The site on this HTH arsR-type domain-containing protein from Streptomyces posed a problem of mixed chemistry. Leucines, alanines and prolines lay among polar and charged residues, so a binder had to cover hydrophobic surface without burying polar groups that would be left with no partner.

The target sequence was: MHAVQEPPDVVFLPVRTTTAPFEDAEVGAMVAMLKTLGGPIRVRLLQTLALQELSVGELTERVGVHYAAVSQSLTRLRAAGLVTARRSGNRLLYRTTNPHLPSLLATVLHLAAHAAPPEPDNLRDHH

The starting binder, a nanobody, was: QVQLQESGGGLVQAGGSLRLSCAASGNSVRLAVIGWYRQAPGKEREFVAAILINGFAGYADSVKGRFTISRDNAKNTVYLQMNSLKPEDTAVYYCASGNRLYWGQGTQVTVSS

This is the structural model for those sequences.
């Protein structure tokens, strides 16, 4: 697949008719991505990194959680290909890798703002 | 495909203010985040500020409290209000979008002491 000759950082999925059901493998990949995105620390890290490259220490300060939680979350995001790190002098700076991610986060926020209020004690974010 | 056009640069005395504008057009996914970067002669391009389409913004430590980024989504325009300018703020200022895939041509800001 890839009927597209665009640069590597712009990816078109194979064109199927919009009426075709997703294949099982596509659904599995979508669910895995949603699970990766579905933690409150990970959402805050991605939102922050969408704006600027930052070190773990800077992210810890900005997000307001312990270093270990930030480091664990970055490891998971890096394994999923959503962030990368580069060395700049003595610092390791993280950044997001996917140009669609900021738009996705904004869309999910919009959906949450226009959904019915959640019932008390019925939804919890995972850590 | 994104087009970005900066304006509002110029010469200003230290302590003064300038407001930069970045007019953006093109693919809305790639315009979800727009940022300002600057490059002084002989230095690497550095992050200044960025803003998401919902208004969430972030700043480099060197400009916090002095610069304010905002956006007008109806006009597809992002603004950088620069107050309390210092000579070290002298640079060409670029706006960028699409995870820094698209860049404007830049606008010169010169802060005289």
């Amino acid at each position: 697949m890839h009927a597209v000759q665009e640069p590597p950082d712009v990816v078109f999925l194979p064109v199927r008719t919009t009426t075709a059901p997703f294949e099982d493998a596509e659904v599995g990949a979508m669910v895995a991505m949603l699970k990766t995105l579905g933690g409150p620390i990970r959402v805050r890290l991605l939102q922050t990194l969408a704006l600027q490259e930052l070190s773990v220490g800077e992210l810890t300060e900005r997000v307001g959680v312990h270093y270990a939680a930030v480091s664990q979350s970055l490891t998971r995001l890096r394994a999923a290909g959503l962030v990368t790190a580069r060395r700049s002098g003595n610092r390791l700076l993280y950044r997001t890798t996917n140009p669609h991610l900021p738009s996705l986060l904004a869309t999910v926020l919009h959906l949450a703002a226009h959904a019915a209020p959640p019932e008390p004690d019925n939804l919890r974010d995972h850590h | 495909q994104v087009q970005l056009q900066e304006s509002g640069g110029g010469l200003v005395q230290a302590g003064g203010s300038l407001r930069l504008s970045c007019a953006a057009s093109g693919n809305s996914v790639r315009l979800a985040v727009i940022g300002w970067y600057r490059q002084a002669p002989g230095k690497e391009r550095e992050f200044v500020a960025a803003i998401l389409i919902n208004g969430f913004a972030g700043y480099a430590d060197s400009v916090k409290g002095r610069f304010t980024i905002s956006r007008d989504n109806a006009k597809n325009t992002v603004y950088l209000q620069m107050n309390s300018l210092k000579p070290e703020d002298t640079a060409v200022y670029y706006c960028a979008s699409g995870n820094r895939l698209y860049w404007g041509q830049g606008t010169q800001v010169t802060v005289s002491s």

Residues are numbered sequentially along each chain, not by an antibody scheme. All structures, and all verdicts on whether a mutation helped, hurt or preserved binding, came from computation rather than measurement. Each round mutated the incumbent, the best design up to that point, and was compared with it.

The first round combined A50L and N54Y in CDR2 with N99R in CDR3, and it ranked worse. The binder's A50 had rested against target L51 and its N54 against target L109, while its N99 had touched target P99 and hydrogen-bonded to the backbone of target T96. All three replacements were larger and may have crowded the interface, but the variant had no reliable pose in which to check.

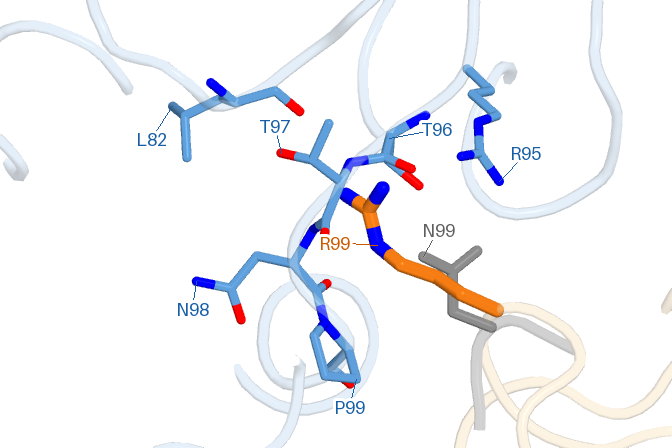
N99R laid onto the incumbent's pose near target R95, T96 and P99, with the old side chain gray, the new one orange and target residues blue. Here and below, any dashes link polar atoms that lie close in one sampled model; some don't hold up in repeat predictions, and the text doesn't count them.

L52V, N99R and L101V together were also inferior by the score. In CDR2, binder L52 had packed against target L51, whereas L101 in CDR3 had no consistent contact. The model could not place this variant with confidence. N99R was common to both rounds, which cast suspicion on it without isolating it.

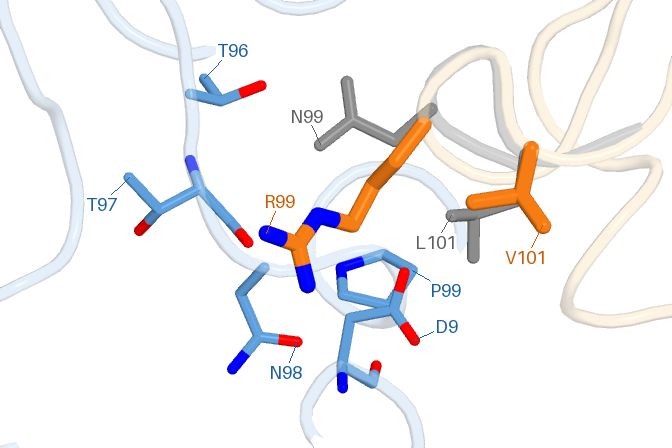
N99R and L101V overlaid on the incumbent's pose, with target D9, T96 and P99.

With V29R and R30K in CDR1 and Y59E in CDR2, the design was less likely to bind, by the model. Binder V29 had leaned on target H100, R30 had grazed target P99, and Y59 had lain at the edge of target Q52 and R62. No dependable pose emerged. Replacing a compact, packed valine with a long cation was one plausible cost.

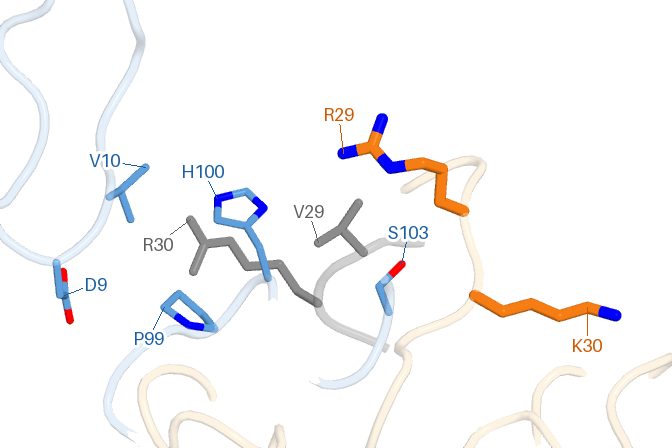
V29R and R30K overlaid on the incumbent's pose, near target P99, H100 and S103.

The calculation disfavored F56D, Y59H and L101Q. The ring of binder F56, in CDR2, had covered target Q47 and L51, while the other two positions contributed little contact. A short, charged aspartate would be a poor cover for leucine, although the uncertain pose and the accompanying mutations left that an inference.

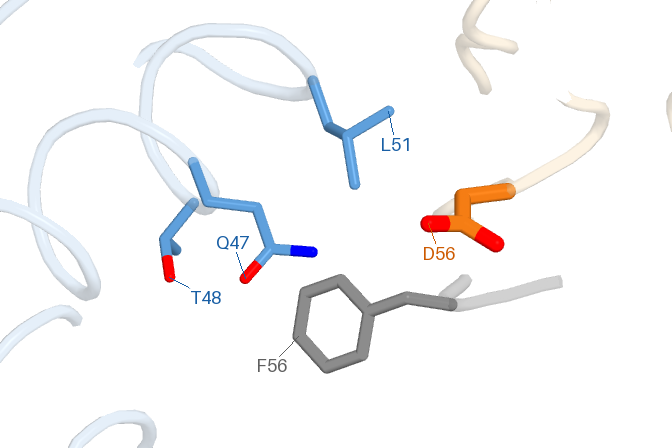
F56D beside target Q47, T48 and L51.

R30L, made alone, ranked better and was carried forward. Where the arginine had only brushed target P99, the leucine packed against it, and binder N99 gained a hydrogen bond to the backbone of target T97. A proline ring offers a small hydrocarbon surface, which probably suited leucine better than a flexible, charged side chain.

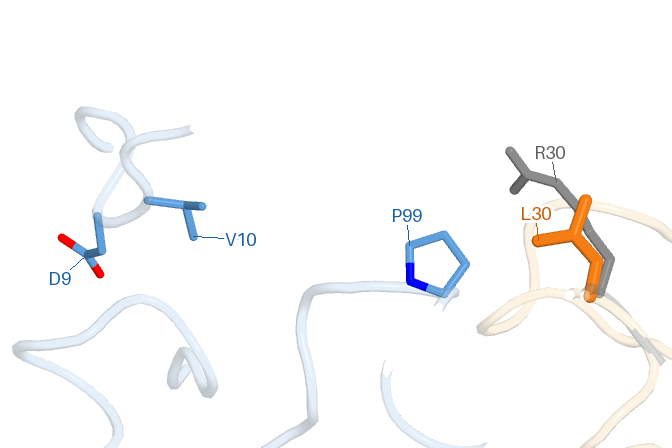
R30L with target D9, V10 and P99.

After the single CDR1 mutation V33N, the modelled interaction was much weaker. The valine had sat against target A50 and P102, and the asparagine variant found no trustworthy pose. The two side chains are similar in size, so polarity was the likelier problem: an amide would shed water there with little to hydrogen-bond to in return.

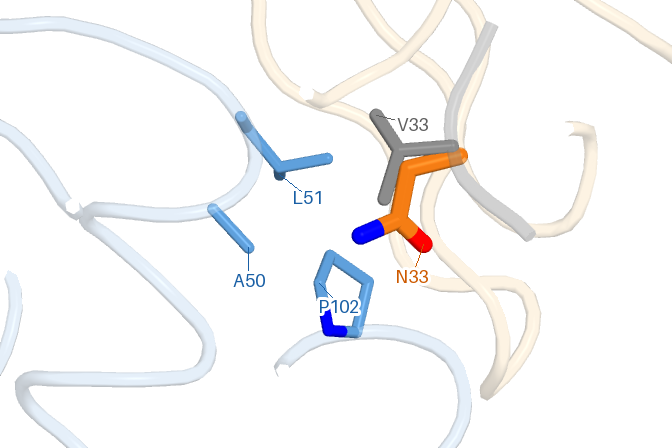
V33N overlaid on the incumbent's pose, among target A50, L51 and P102.

F56K by itself was inferior by the score. The lysine kept the phenylalanine's contact with target Q47 but lost target L51, and binder N54 came away from target L109. This suggested that the ring's value lay in covering the leucine, and perhaps in steadying the rest of CDR2.

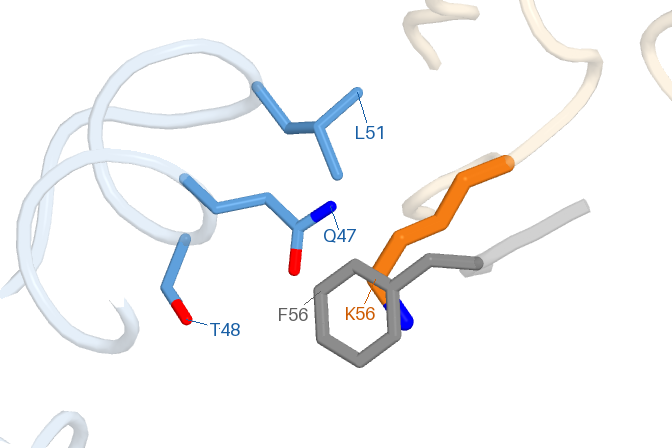
F56K next to target Q47, T48 and L51.

The next round, I53L and A57T in CDR2 with L101Y, ranked worse. Binder position 53 lost its faint touch on target A106, and position 57 stayed at the margin of target L51. The tyrosine kept the packing on target P99 that L101 had by then acquired, and also reached target P8. These contacts did not clearly explain the decline.

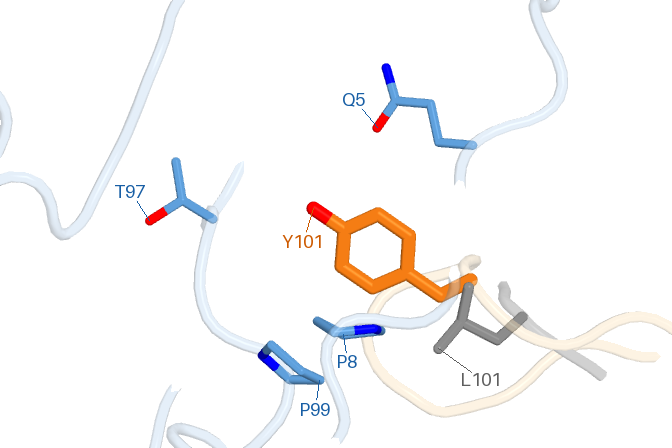
L101Y with target Q5, P8, T97 and P99.

N54S left the modelled interaction about as strong as before, and the incumbent stayed. The asparagine had packed against target L109, which the shorter serine scarcely reached. Close packing at this spot apparently counted for little.

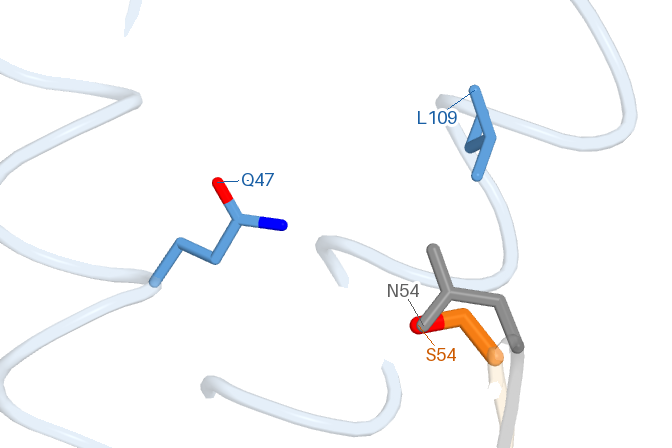
N54S near target Q47 and L109.

L30G, F56L and L101R made the design far less likely to bind, by the model, and its placement became uncertain. Both binder leucines had packed on target P99; one lost its side chain and the other became charged. The aromatic cover over target Q47 and L51 was reduced at the same time, so several hydrophobic losses may have added up.

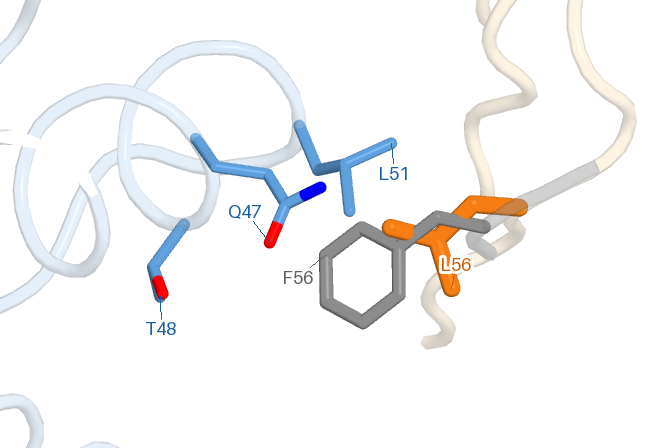
F56L beside target Q47, T48 and L51.

G98L, a lone mutation in CDR3, was strongly disfavored by the calculation. The glycine had made only glancing contact with target P99, yet its replacement left no convincing pose. The loop may have needed the space that glycine leaves, or the backbone angles it permits.

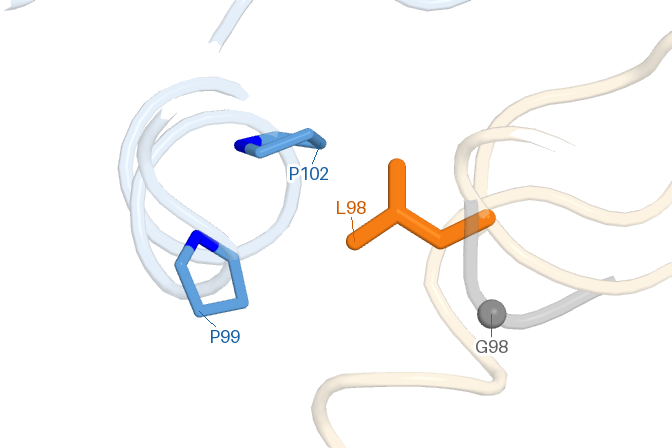
G98L near target P99 and P102.

Together, V33A, I53V and N54D ranked far better, and all three entered the incumbent. The alanine kept the valine's contact with target P102 but gave up target A50, which binder L52 now packed against. Binder V53 still skimmed target A106, and D54 lay on target L109 as the asparagine had. Smaller side chains may have let CDR2 settle more closely, but no single mutation could be credited.

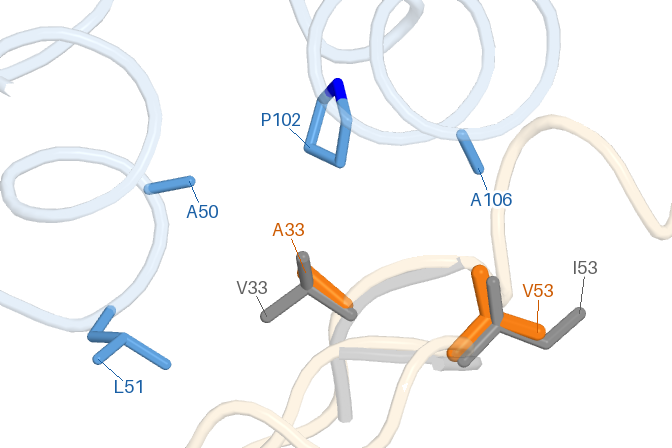
V33A and I53V with target A50, L51, P102 and A106.

The combination of D54T, Y59L and G98L was far inferior by the score. Binder T54 touched target A106 as well as L109, while L59 kept only a marginal contact with target R62. The leucine at 98 reached target A50, P99 and P102, but binder N99 lost both its packing on target P99 and its hydrogen bond to target T97. As G98L had already hurt alone, it was the leading suspect, perhaps because it displaced its neighbor.

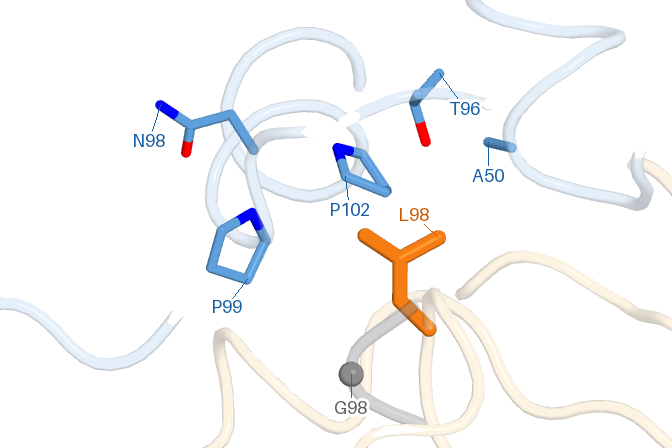
G98L with the incumbent laid onto the new pose, among target A50, T96, P99 and P102.

Three CDR2 mutations, L52N, F56Y and G58F, greatly weakened the modelled interaction. Binder L52 had packed on target A50 and L51, F56 had covered target Q47 and L51, and G58 had just met that same leucine. The variant could not be placed reliably. Added polarity and added bulk around one hydrophobic residue were both possible causes.

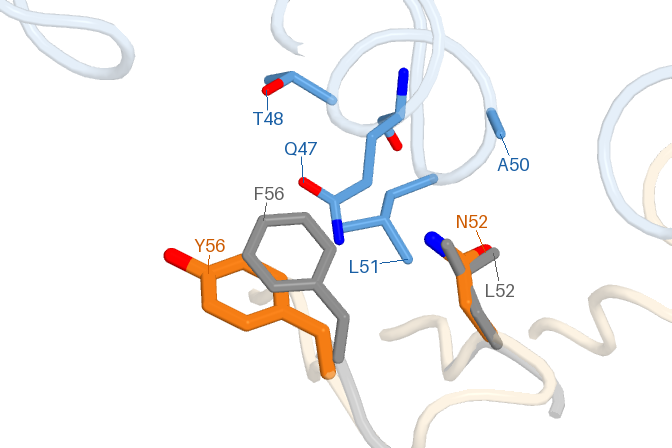
F56Y and L52N overlaid on the incumbent's pose, around target Q47, A50 and L51.

The calculation favored I34M in CDR1 with A57N and L101E, and this variant became the incumbent. Binder position 34 had no regular target contact before or after. N57 remained at the fringe of target L51, and E101 only grazed target P99, as the leucine had in the preceding incumbent. Framework F47 even lost its packing on target L51, so the contacts did not account for the gain.

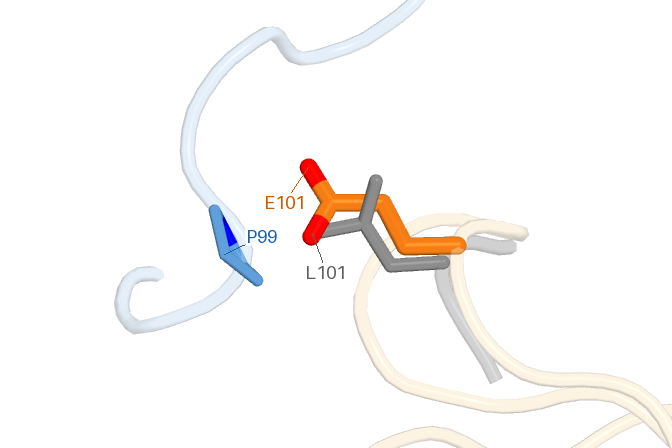
L101E beside target P99.

V29R, L52G and R100K ranked much worse, with no credible pose. Binder V29 had packed on target H100 and S103, and L52 on target A50 and L51, so two nonpolar contact residues were replaced at once. In CDR3, R100 had sat near the like charge of target R95, and lysine would have preserved any repulsion.

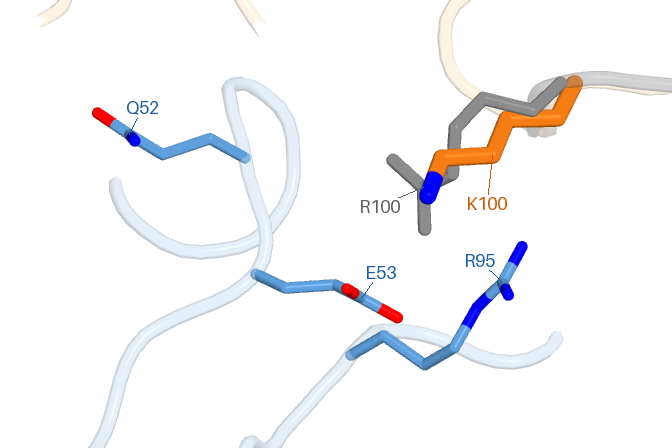
R100K overlaid on the incumbent's pose, near target Q52, E53 and R95.

By the model, L30W with the CDR2 mutations I51L and F56L was far less likely to bind. The mutated positions kept their partners: target P99 for 30, a light touch on target L51 for 51, and target Q47 and L51 for 56. Elsewhere, binder A32 lost target P102 and S103, V29 traded target S103 for P99, and D54 gained target A106. The bulky tryptophan may have shifted CDR1, though it was not tested alone.

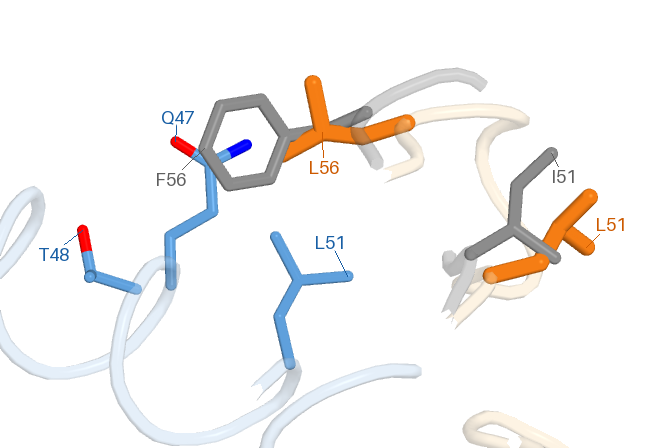
F56L and I51L with target Q47, T48 and L51.

L30F, D54T and G98M were heavily disfavored. Binder F30 still packed on target P99, and T54 moved from target L109 to A106. M98 pressed on target P99, while binder N99 lost that contact and gained a hydrogen bond to target T96. The pattern resembled the earlier one with leucine at 98, suggesting again that a large side chain there competed with N99.

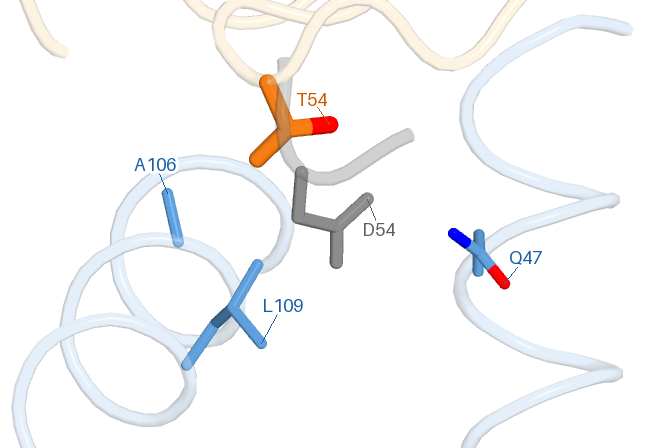
D54T among target Q47, A106 and L109.

With L52F, N99L and R100Y, the modelled interaction became far weaker. Binder F52 left target A50 and L51 for P102, L105 and A106. L99 packed on target T96, N98, P99 and P102, but the asparagine's hydrogen bonds to target R95 and T96 were gone. Y100 packed on target R95, removing a like-charge pair; binder F56 also reached target T48, and framework K64 moved away from target R62. Broader packing and less repulsion apparently could not offset the lost hydrogen bonds and the displaced residue 52.

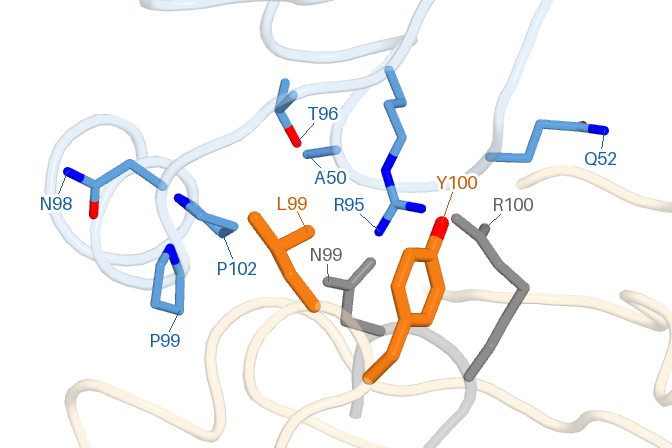
N99L and R100Y with target R95, T96, N98, P99 and P102.

The best design overall carried R30L, V33A, I34M, I53V, N54D, A57N and L101E. It ranked far better than the start, and its interface was predicted with confidence.

Its sequence was: QVQLQESGGGLVQAGGSLRLSCAASGNSVLLAAMGWYRQAPGKEREFVAAILVDGFNGYADSVKGRFTISRDNAKNTVYLQMNSLKPEDTAVYYCASGNREYWGQGTQVTVSS

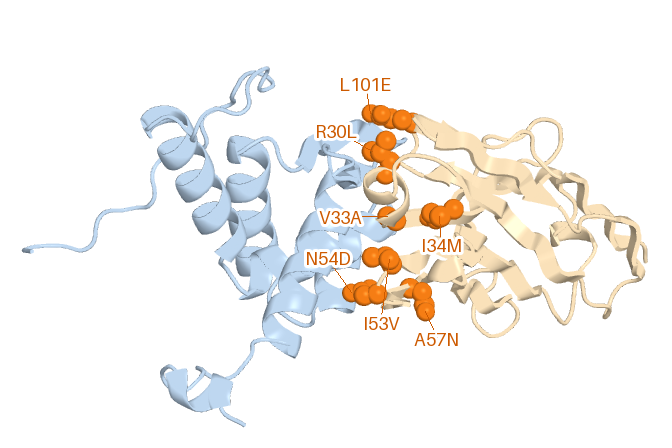
The final complex, with the target pale blue, the binder pale orange and side chains that differ from the start as orange spheres.

The predictions favored close-fitting nonpolar side chains on two patches of this target. Around target Q47, A50 and L51, these were binder A50, L52 and the aromatic F56. Along target P99, H100, P102 and S103, they were binder V29, L30, A32 and A33. Single mutations supported leucine over arginine at 30, phenylalanine over lysine at 56, a nonpolar residue at 33 and glycine at 98. Binder N99 supplied the hydrogen bonds, to target R95 and the T96 backbone, and every variant replacing it ranked worse, though always alongside other mutations. Position 54, by target L109, accommodated asparagine, serine or aspartate.

The calculations argued against polar or charged groups over the hydrophobic patches and against bulk at 98. With less certainty, they also disfavored large aromatics at 30 and either shrinking or enlarging L52. Like charges remained between binder K64 and target R62 and between binder R100 and target R95, and no round showed that relieving them alone would help. Added contacts often accompanied a worse ranking, so the predictions favored preserving the fit of both patches and the N99 hydrogen bonds over simply covering more surface.